# Shaping a minibinder against a bacterial ferritin

The target was ferritin from Akkermansia glycaniphila, a member of a family of iron-storage proteins.

Target sequence: MLADNPNFNFMMNQTIINSINEQVKLEMDSANLYLSMSSAMHEAGLTGAAHWLRVQYREENDHALRLIDYLIARDAKIVVPAVDAPQYDAKTACEIFELALEHERLVTRSVNNMVALAKQEGDYATEIFLQWYVTEQVEEEQNVTDIIHKLRLARDCGQSLLLIDAELAKRAYVPQASQG

The site combined helical surfaces with loops near the target's N-terminus, and the binder was a helical protein of 73 residues.

Starting sequence: GLVEFYRSLTPKEQELFFAASHLLRPEDPESHAWLRRVLIEKFGLSEEKAREIVRYQAEHQEEFRRLYRAGLQ

Predicted complex (target, then binder):
Amino acid sequence: MLADNPNFNFMMNQTIINSINEQVKLEMDSANLYLSMSSAMHEAGLTGAAHWLRVQYREENDHALRLIDYLIARDAKIVVPAVDAPQYDAKTACEIFELALEHERLVTRSVNNMVALAKQEGDYATEIFLQWYVTEQVEEEQNVTDIIHKLRLARDCGQSLLLIDAELAKRAYVPQASQG
Amino acid sequence: GLVEFYRSLTPKEQELFFAASHLLRPEDPESHAWLRRVLIEKFGLSEEKAREIVRYQAEHQEEFRRLYRAGLQ
């Protein structure tokens, strides 16, 4: 491999292809989870939280499409997955966002495992491509952690909860500029 | 031009240049800065080389993608 193509070896290892396709499923499952959480917050009357979660739903779909676009660029097989139904007991805003953080930590672990695999296989192109996700996950965990902190400070105070909800309502969806 | 630049890159740099074609948003200065930082800090490129890679991608992204598919080798 290396000796045969010192200037050109862009073929992806099948294990990496499988890992990226598994990540596509995880990102689509994430979108479905956030949509379900958004519906739950709407039913609870927290329309700002519902909006915030609806934006996250849209961003998770963008994350899945970005992986698919990369597979296309590498001429790799794409597997469009079945999406799992969300299952959870969380009811309050605080519980919903705590579940979101737990989920984001799962996604971060998955991204880090893919980076480790790309390094192990000497796939520099995939390794740098995944750095976008590494950066994104740092921000995802931080954003959710900050929201949880505010919700915990609100405790049983309905006025504080409604102020936090009004702040969450301000989130804007910014489409990912997928090229390619 | 682009072909001579690409051929002047090491194999590692060529892989990074390929991936840059799918990471860089040419119209977004923050995308340029982010990519330069990653190339330097995570992949050990010199500041000069990182700047060259980002510049050539910003100027030639579409042409590079076309040539790559047609067998740049």

Structures and effects on binding were all computed from models of the interface, and none was measured. Each design was built from, and compared with, the best design so far.

## The flank near target Ala73 and the middle of helix 2

The first swap, R69Y, replaced an arginine in binder helix 4 that had no steady target contact. It was predicted to undermine the interaction and was dropped. The tyrosine packed on target Ala73 and hydrogen-bonded to its backbone, but losing a positive charge near target Asp75 may have cost more.

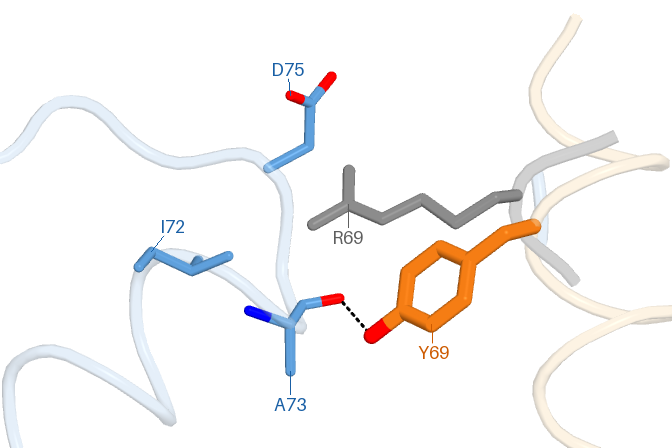
R69Y, with the old side chain in gray, the new one in orange, and target Ile72, Ala73 and Asp75 in blue. These views use one predicted model apiece and draw its polar contacts as dashes; some don't hold up in repeat predictions, and the text doesn't count them.

Next, A19M was paired with R25K. Binder Ala19, in helix 2, rested on target Ala125, while the loop residue Arg25 only grazed target Ala177. The modelled hold was looser, and neither swap was kept. Met19 reached target Tyr70, Ala125, Ile128 and Phe129, and Lys25 hydrogen-bonded to the backbone of target Gln179. However, binder Phe18 left target Phe10 and Ala73. The methionine may have crowded the interface, although it was not tested alone.

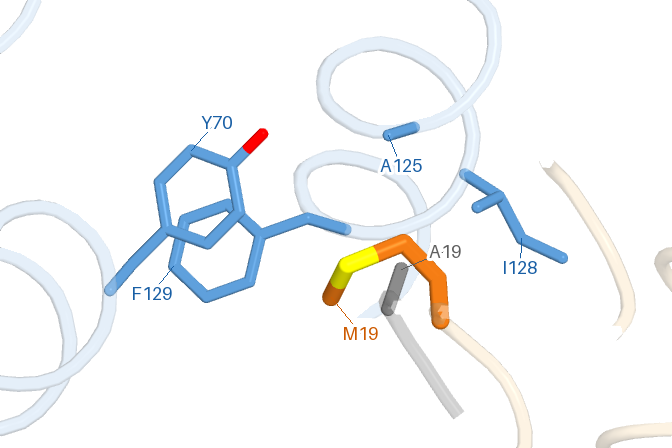
A19M with target Tyr70, Ala125, Ile128 and Phe129.

## Helix 2 along target Tyr124 and Arg74

K12Y replaced a helix 2 lysine that lay against target Tyr124. The outcome was a predicted gain in binding, making this the best design so far. Tyr12 kept the same partner, and the binder shifted so that its Ala19 also met that ring. A broad aromatic side chain probably covered the target tyrosine better than a flexible, charged one.

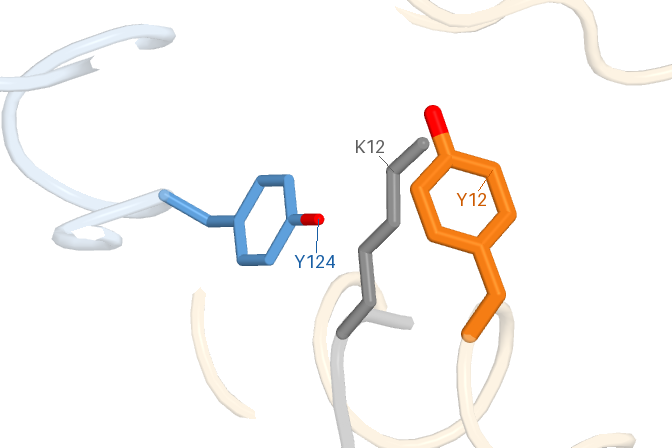
K12Y with target Tyr124.

Y6V and H22F followed together. Binder Tyr6, in helix 1, touched target Leu2 and Phe8, while His22, in helix 2, packed on target Arg74 and hydrogen-bonded to the backbone of Ala73. The pair pushed predicted binding upward and was carried forward. Val6 retained only target Leu2, and Phe22 stayed on Arg74 without the hydrogen bond. A less polar ring may have suited this surface, but the two swaps' contributions could not be separated.

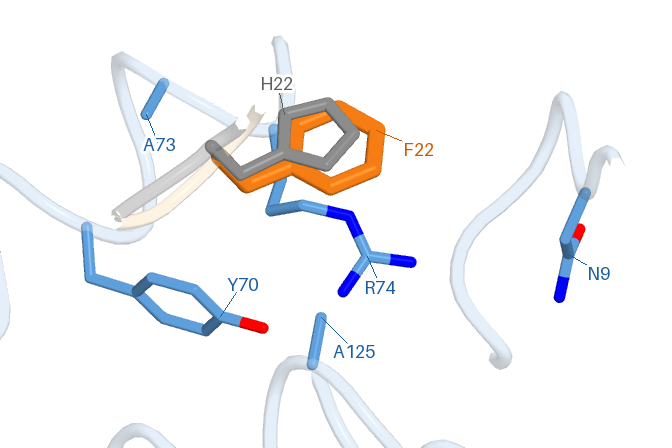
H22F with target Asn9, Tyr70, Ala73, Arg74 and Ala125.

L23I altered a helix 2 leucine seated on target Tyr70, Ile128 and Phe129. The complex was predicted to form about as readily, so leucine stayed. Isoleucine touched the same residues, suggesting that this hydrophobic patch accepted either shape.

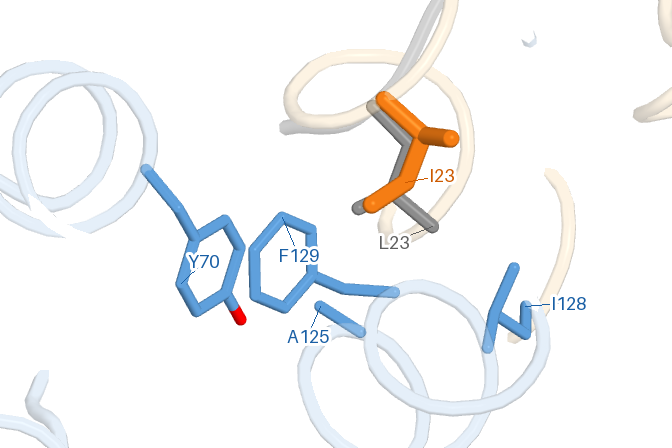
L23I with target Tyr70, Ala125, Ile128 and Phe129.

Another design combined Y12E with A19G. Both old residues touched target Tyr124, and Ala19 also met target Ala125. The computed result was negative for binding, and the pair was discarded. Glu12 still reached Tyr124, whereas Gly19 only brushed Ala125, and binder Leu16 gained target Ile128. Either the lost ring or the lost methyl group could have been responsible.

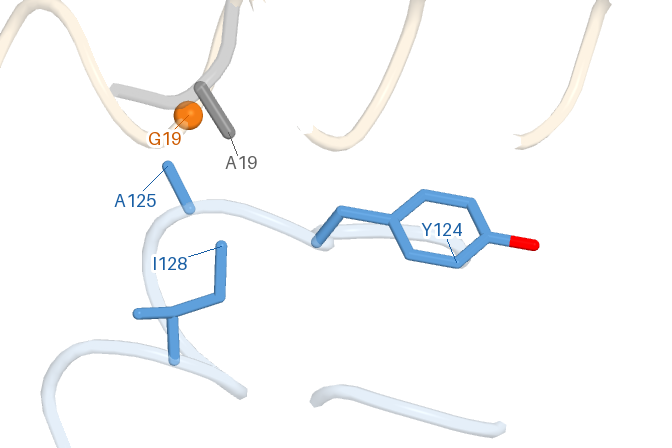
A19G with target Tyr124, Ala125 and Ile128.

Y12E was then made alone, again replacing the ring that lay on target Tyr124. The predicted interaction was severely undermined, so Tyr12 remained. The glutamate scarcely reached its partner, and its charge was probably ill suited to an aromatic surface flanked by target Asp123 and Glu127. Since the loss had been smaller with A19G present, glycine appeared to have softened the damage.

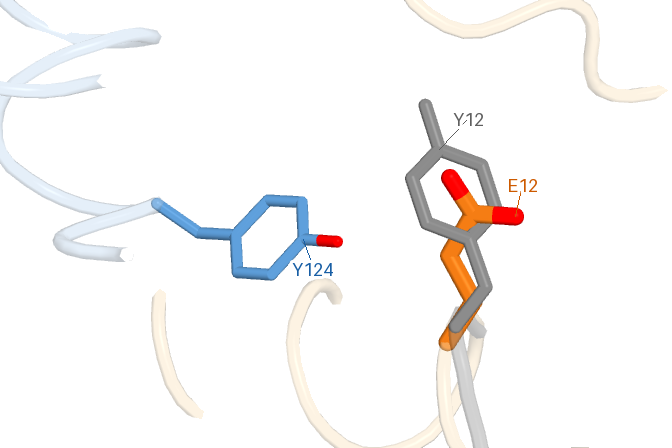
Y12E with target Tyr124.

## Helices 2 and 3 around target Ile128

V6Y, A19G and L23I came as a set. Binder Val6 touched target Leu2, Ala19 touched target Tyr124 and Ala125, and Leu23 sat on target Tyr70, Ile128 and Phe129. The modelled hold was firmer, and this became the best design so far.

In a shifted pose, the restored Tyr6 met target Leu2 and Asn5, Gly19 skimmed the surface, and Ile23 traded target Tyr70 for Trp132. Binder Leu16 reached target Ile128, and Glu15 regained a hydrogen bond to the backbone of target Tyr124. Glycine may have let helix 2 settle differently, though no single swap could be credited.

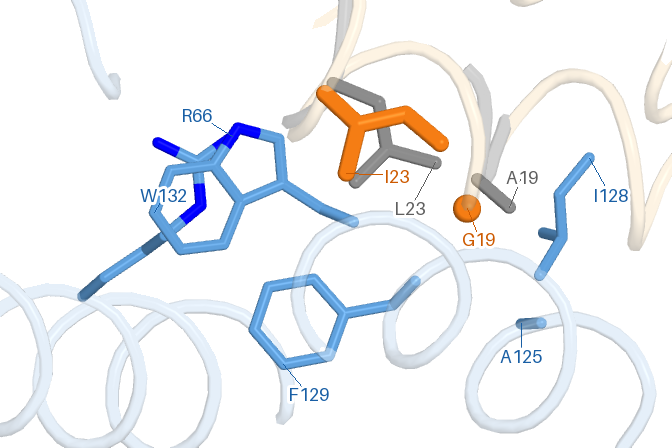
L23I and A19G, with the old binder laid onto the new pose, beside target Arg66, Ala125, Ile128, Phe129 and Trp132.

I23V was next combined with V38F. Binder Ile23 contacted target Ile128, Phe129 and Trp132, and Val38, in helix 3, contacted target Ile128 and Gln131. The outcome was a large predicted loss of binding, and both swaps were abandoned. Each new residue kept its predecessor's partners, but binder Trp34 lost its contact with target Trp132 and its hydrogen bond to Thr135. Shrinking one side chain while enlarging another may have upset the seating of helix 3.

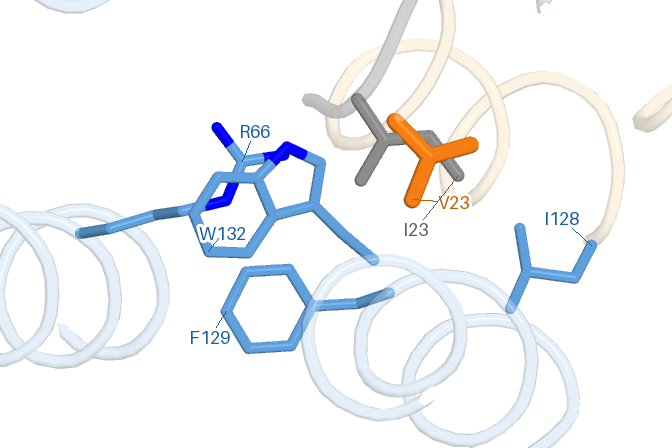
I23V with target Arg66, Ile128, Phe129 and Trp132.

The following design carried E15Y, G19S and L39I. Binder Glu15, in helix 2, packed on target Tyr124 and hydrogen-bonded to its backbone, despite the like charge of nearby target Asp123. Gly19 made only glancing contacts, and Leu39, in helix 3, rested on target Ile128. Together the swaps pushed predicted binding sharply downward, and none was kept.

Tyr15 touched target Asn7, Phe8 and Tyr124 without the hydrogen bond, while Ser19 bonded to the backbone of target Ala125. The pose moved, Ile39 hardly reached target Ile128, and binder Leu16 lost both Tyr124 and Ile128. The new contacts apparently did not compensate for this loosened packing.

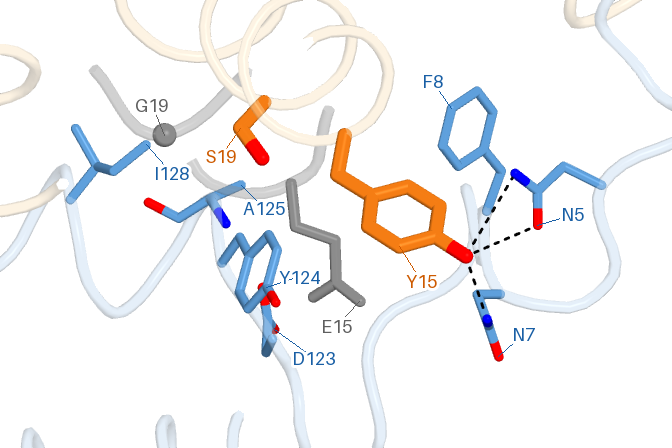
E15Y and G19S with target Asn5, Asn7, Phe8, Asp123, Tyr124, Ala125 and Ile128.

F43M and L72I changed a helix 3 residue lying on target Glu127, Ile128 and Gln131, and a tail residue with only faint contacts. The complex was predicted to form about as readily, and the pair was not adopted. Met43 kept target Glu127 and Ile128, binder Lys42 picked up Gln131, and Ile72 stayed marginal. A flexible hydrophobic chain seemed an adequate substitute for the ring.

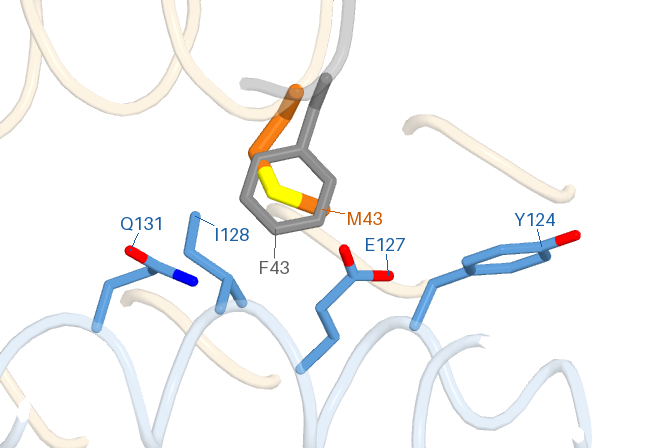
F43M with target Tyr124, Glu127, Ile128 and Gln131.

## The two faces of helix 2

F17A trimmed a binder phenylalanine that had no steady target contact. The computed result was positive for binding, giving a new best design so far. Ala17 made no steady contact either, but binder Glu15 added a hydrogen bond to the backbone of target Ala125, Phe18 gained target Phe10, and Lys42 bonded to target Gln131. Some contacts with the target's N-terminus disappeared. The benefit was presumably indirect, perhaps arising from packing within the binder.

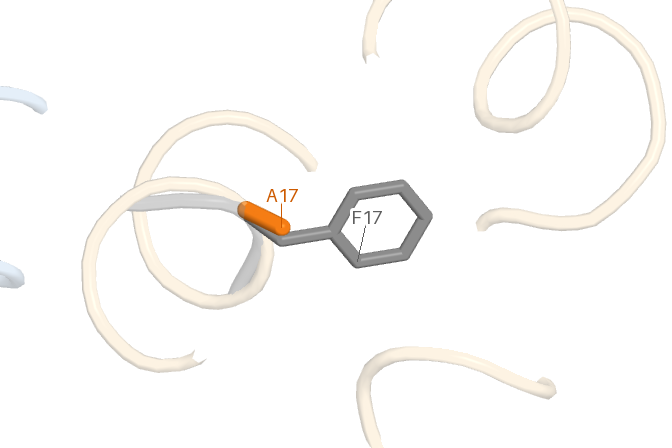
F17A, with no target residue close enough to be drawn.

E15A removed the glutamate that sat near target Asp123 and hydrogen-bonded to the backbone of target Tyr124 and Ala125. The interaction was predicted to be undermined, so Glu15 stayed. Alanine kept only a contact with Tyr124, the pose shifted, and binder Phe18 left target Arg74 and Ala125. The hydrogen bonds probably outweighed the charge repulsion, which also fitted the loss in the design containing E15Y.

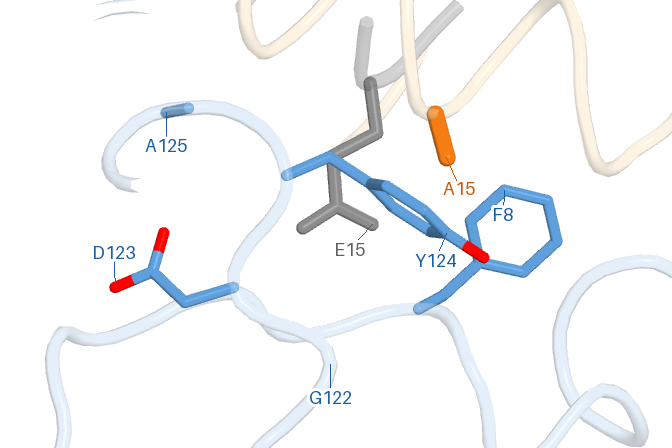
E15A with target Phe8, Gly122, Asp123, Tyr124 and Ala125.

## The adjoining loop and helix 3

E27A changed a binder loop residue with no steady partner on the target. The modelled hold was neither firmer nor looser, and the swap was set aside. Alanine found no partner either, so the acidic group seemed to matter little.

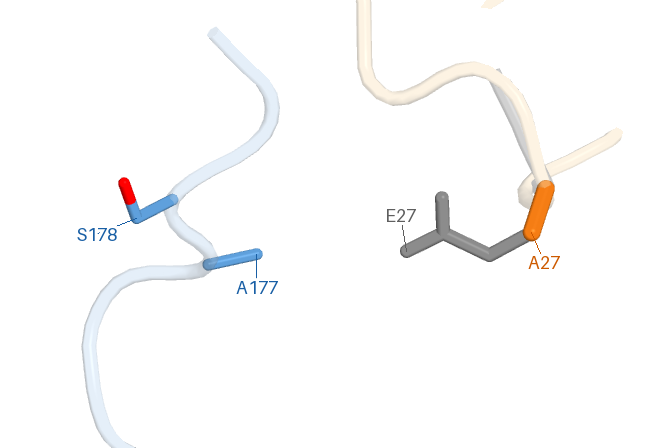
E27A with target Ala177 and Ser178.

E27K reversed the charge of that same unengaged glutamate. The outcome was no real change in predicted binding, and Glu27 was retained. Lysine also made no lasting contact, consistent with a position outside the interface.

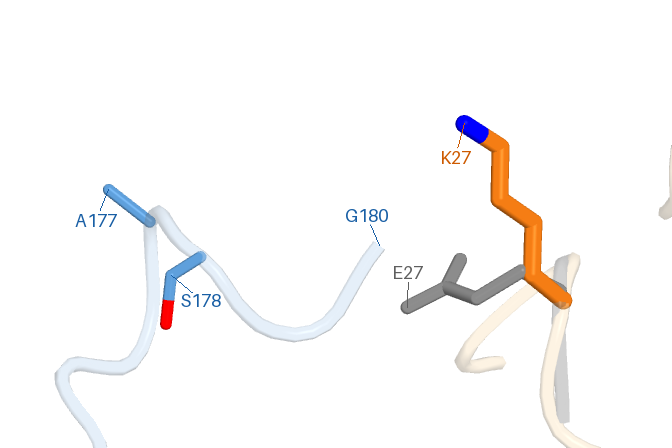
E27K with target Ala177, Ser178 and Gly180.

L39F enlarged the helix 3 leucine resting on target Ile128. Predicted binding stayed level, and the swap was not kept. Phenylalanine touched the same residue and nothing more, so its extra bulk apparently fitted without helping.

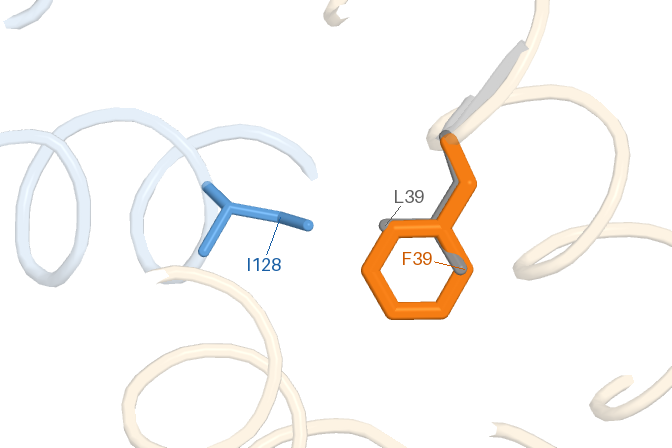
L39F with target Ile128.

## What the target asks of a binder

The best design overall was the one produced by F17A, which also carried K12Y, A19G, H22F and L23I. Its interface was modelled with confidence, and its predicted binding was far better than that of the start.

Final sequence: GLVEFYRSLTPYEQELAFGASFILRPEDPESHAWLRRVLIEKFGLSEEKAREIVRYQAEHQEEFRRLYRAGLQ

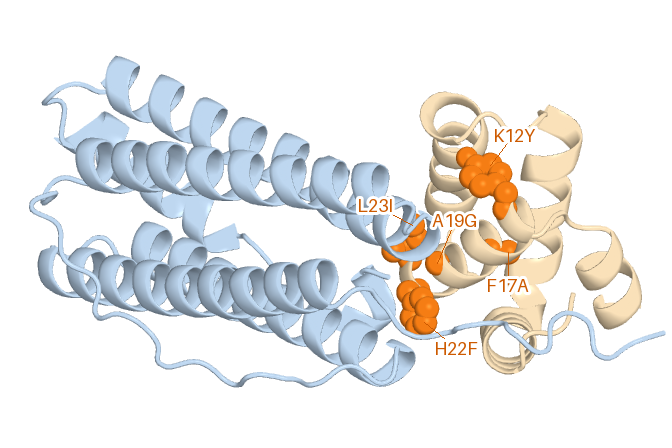
The final complex, with the target in pale blue, the binder in pale orange and side chains that differ from the start as orange spheres.

The predictions favored an aromatic ring at binder position 12 against target Tyr124, and a glutamate at 15 to hydrogen-bond with the backbone of target Tyr124 and Ala125. Alanine was preferred to phenylalanine at 17, away from the target. Glycine at 19 and phenylalanine at 22 also featured, though both arrived with other swaps.

Hydrophobic side chains at binder positions 16, 23, 38, 39 and 43 surrounded target Ile128, with leucine or isoleucine acceptable at 23 and leucine or phenylalanine at 39. Binder Trp34 packed on target Trp132 and bonded to Thr135. On the other flank, binder Phe18 and Tyr68 met target Phe10, and Arg69 formed a salt bridge with target Asp75.

The predictions argued against glutamate at binder position 12, alanine at 15 and tyrosine at 69. Less certainly, they disfavored side chains larger than alanine at 19, and valine at 23 combined with phenylalanine at 38. Added contacts were not enough in themselves, and the favored designs preserved both the hydrophobic core around target Ile128 and hydrogen bonding to the backbone beside it.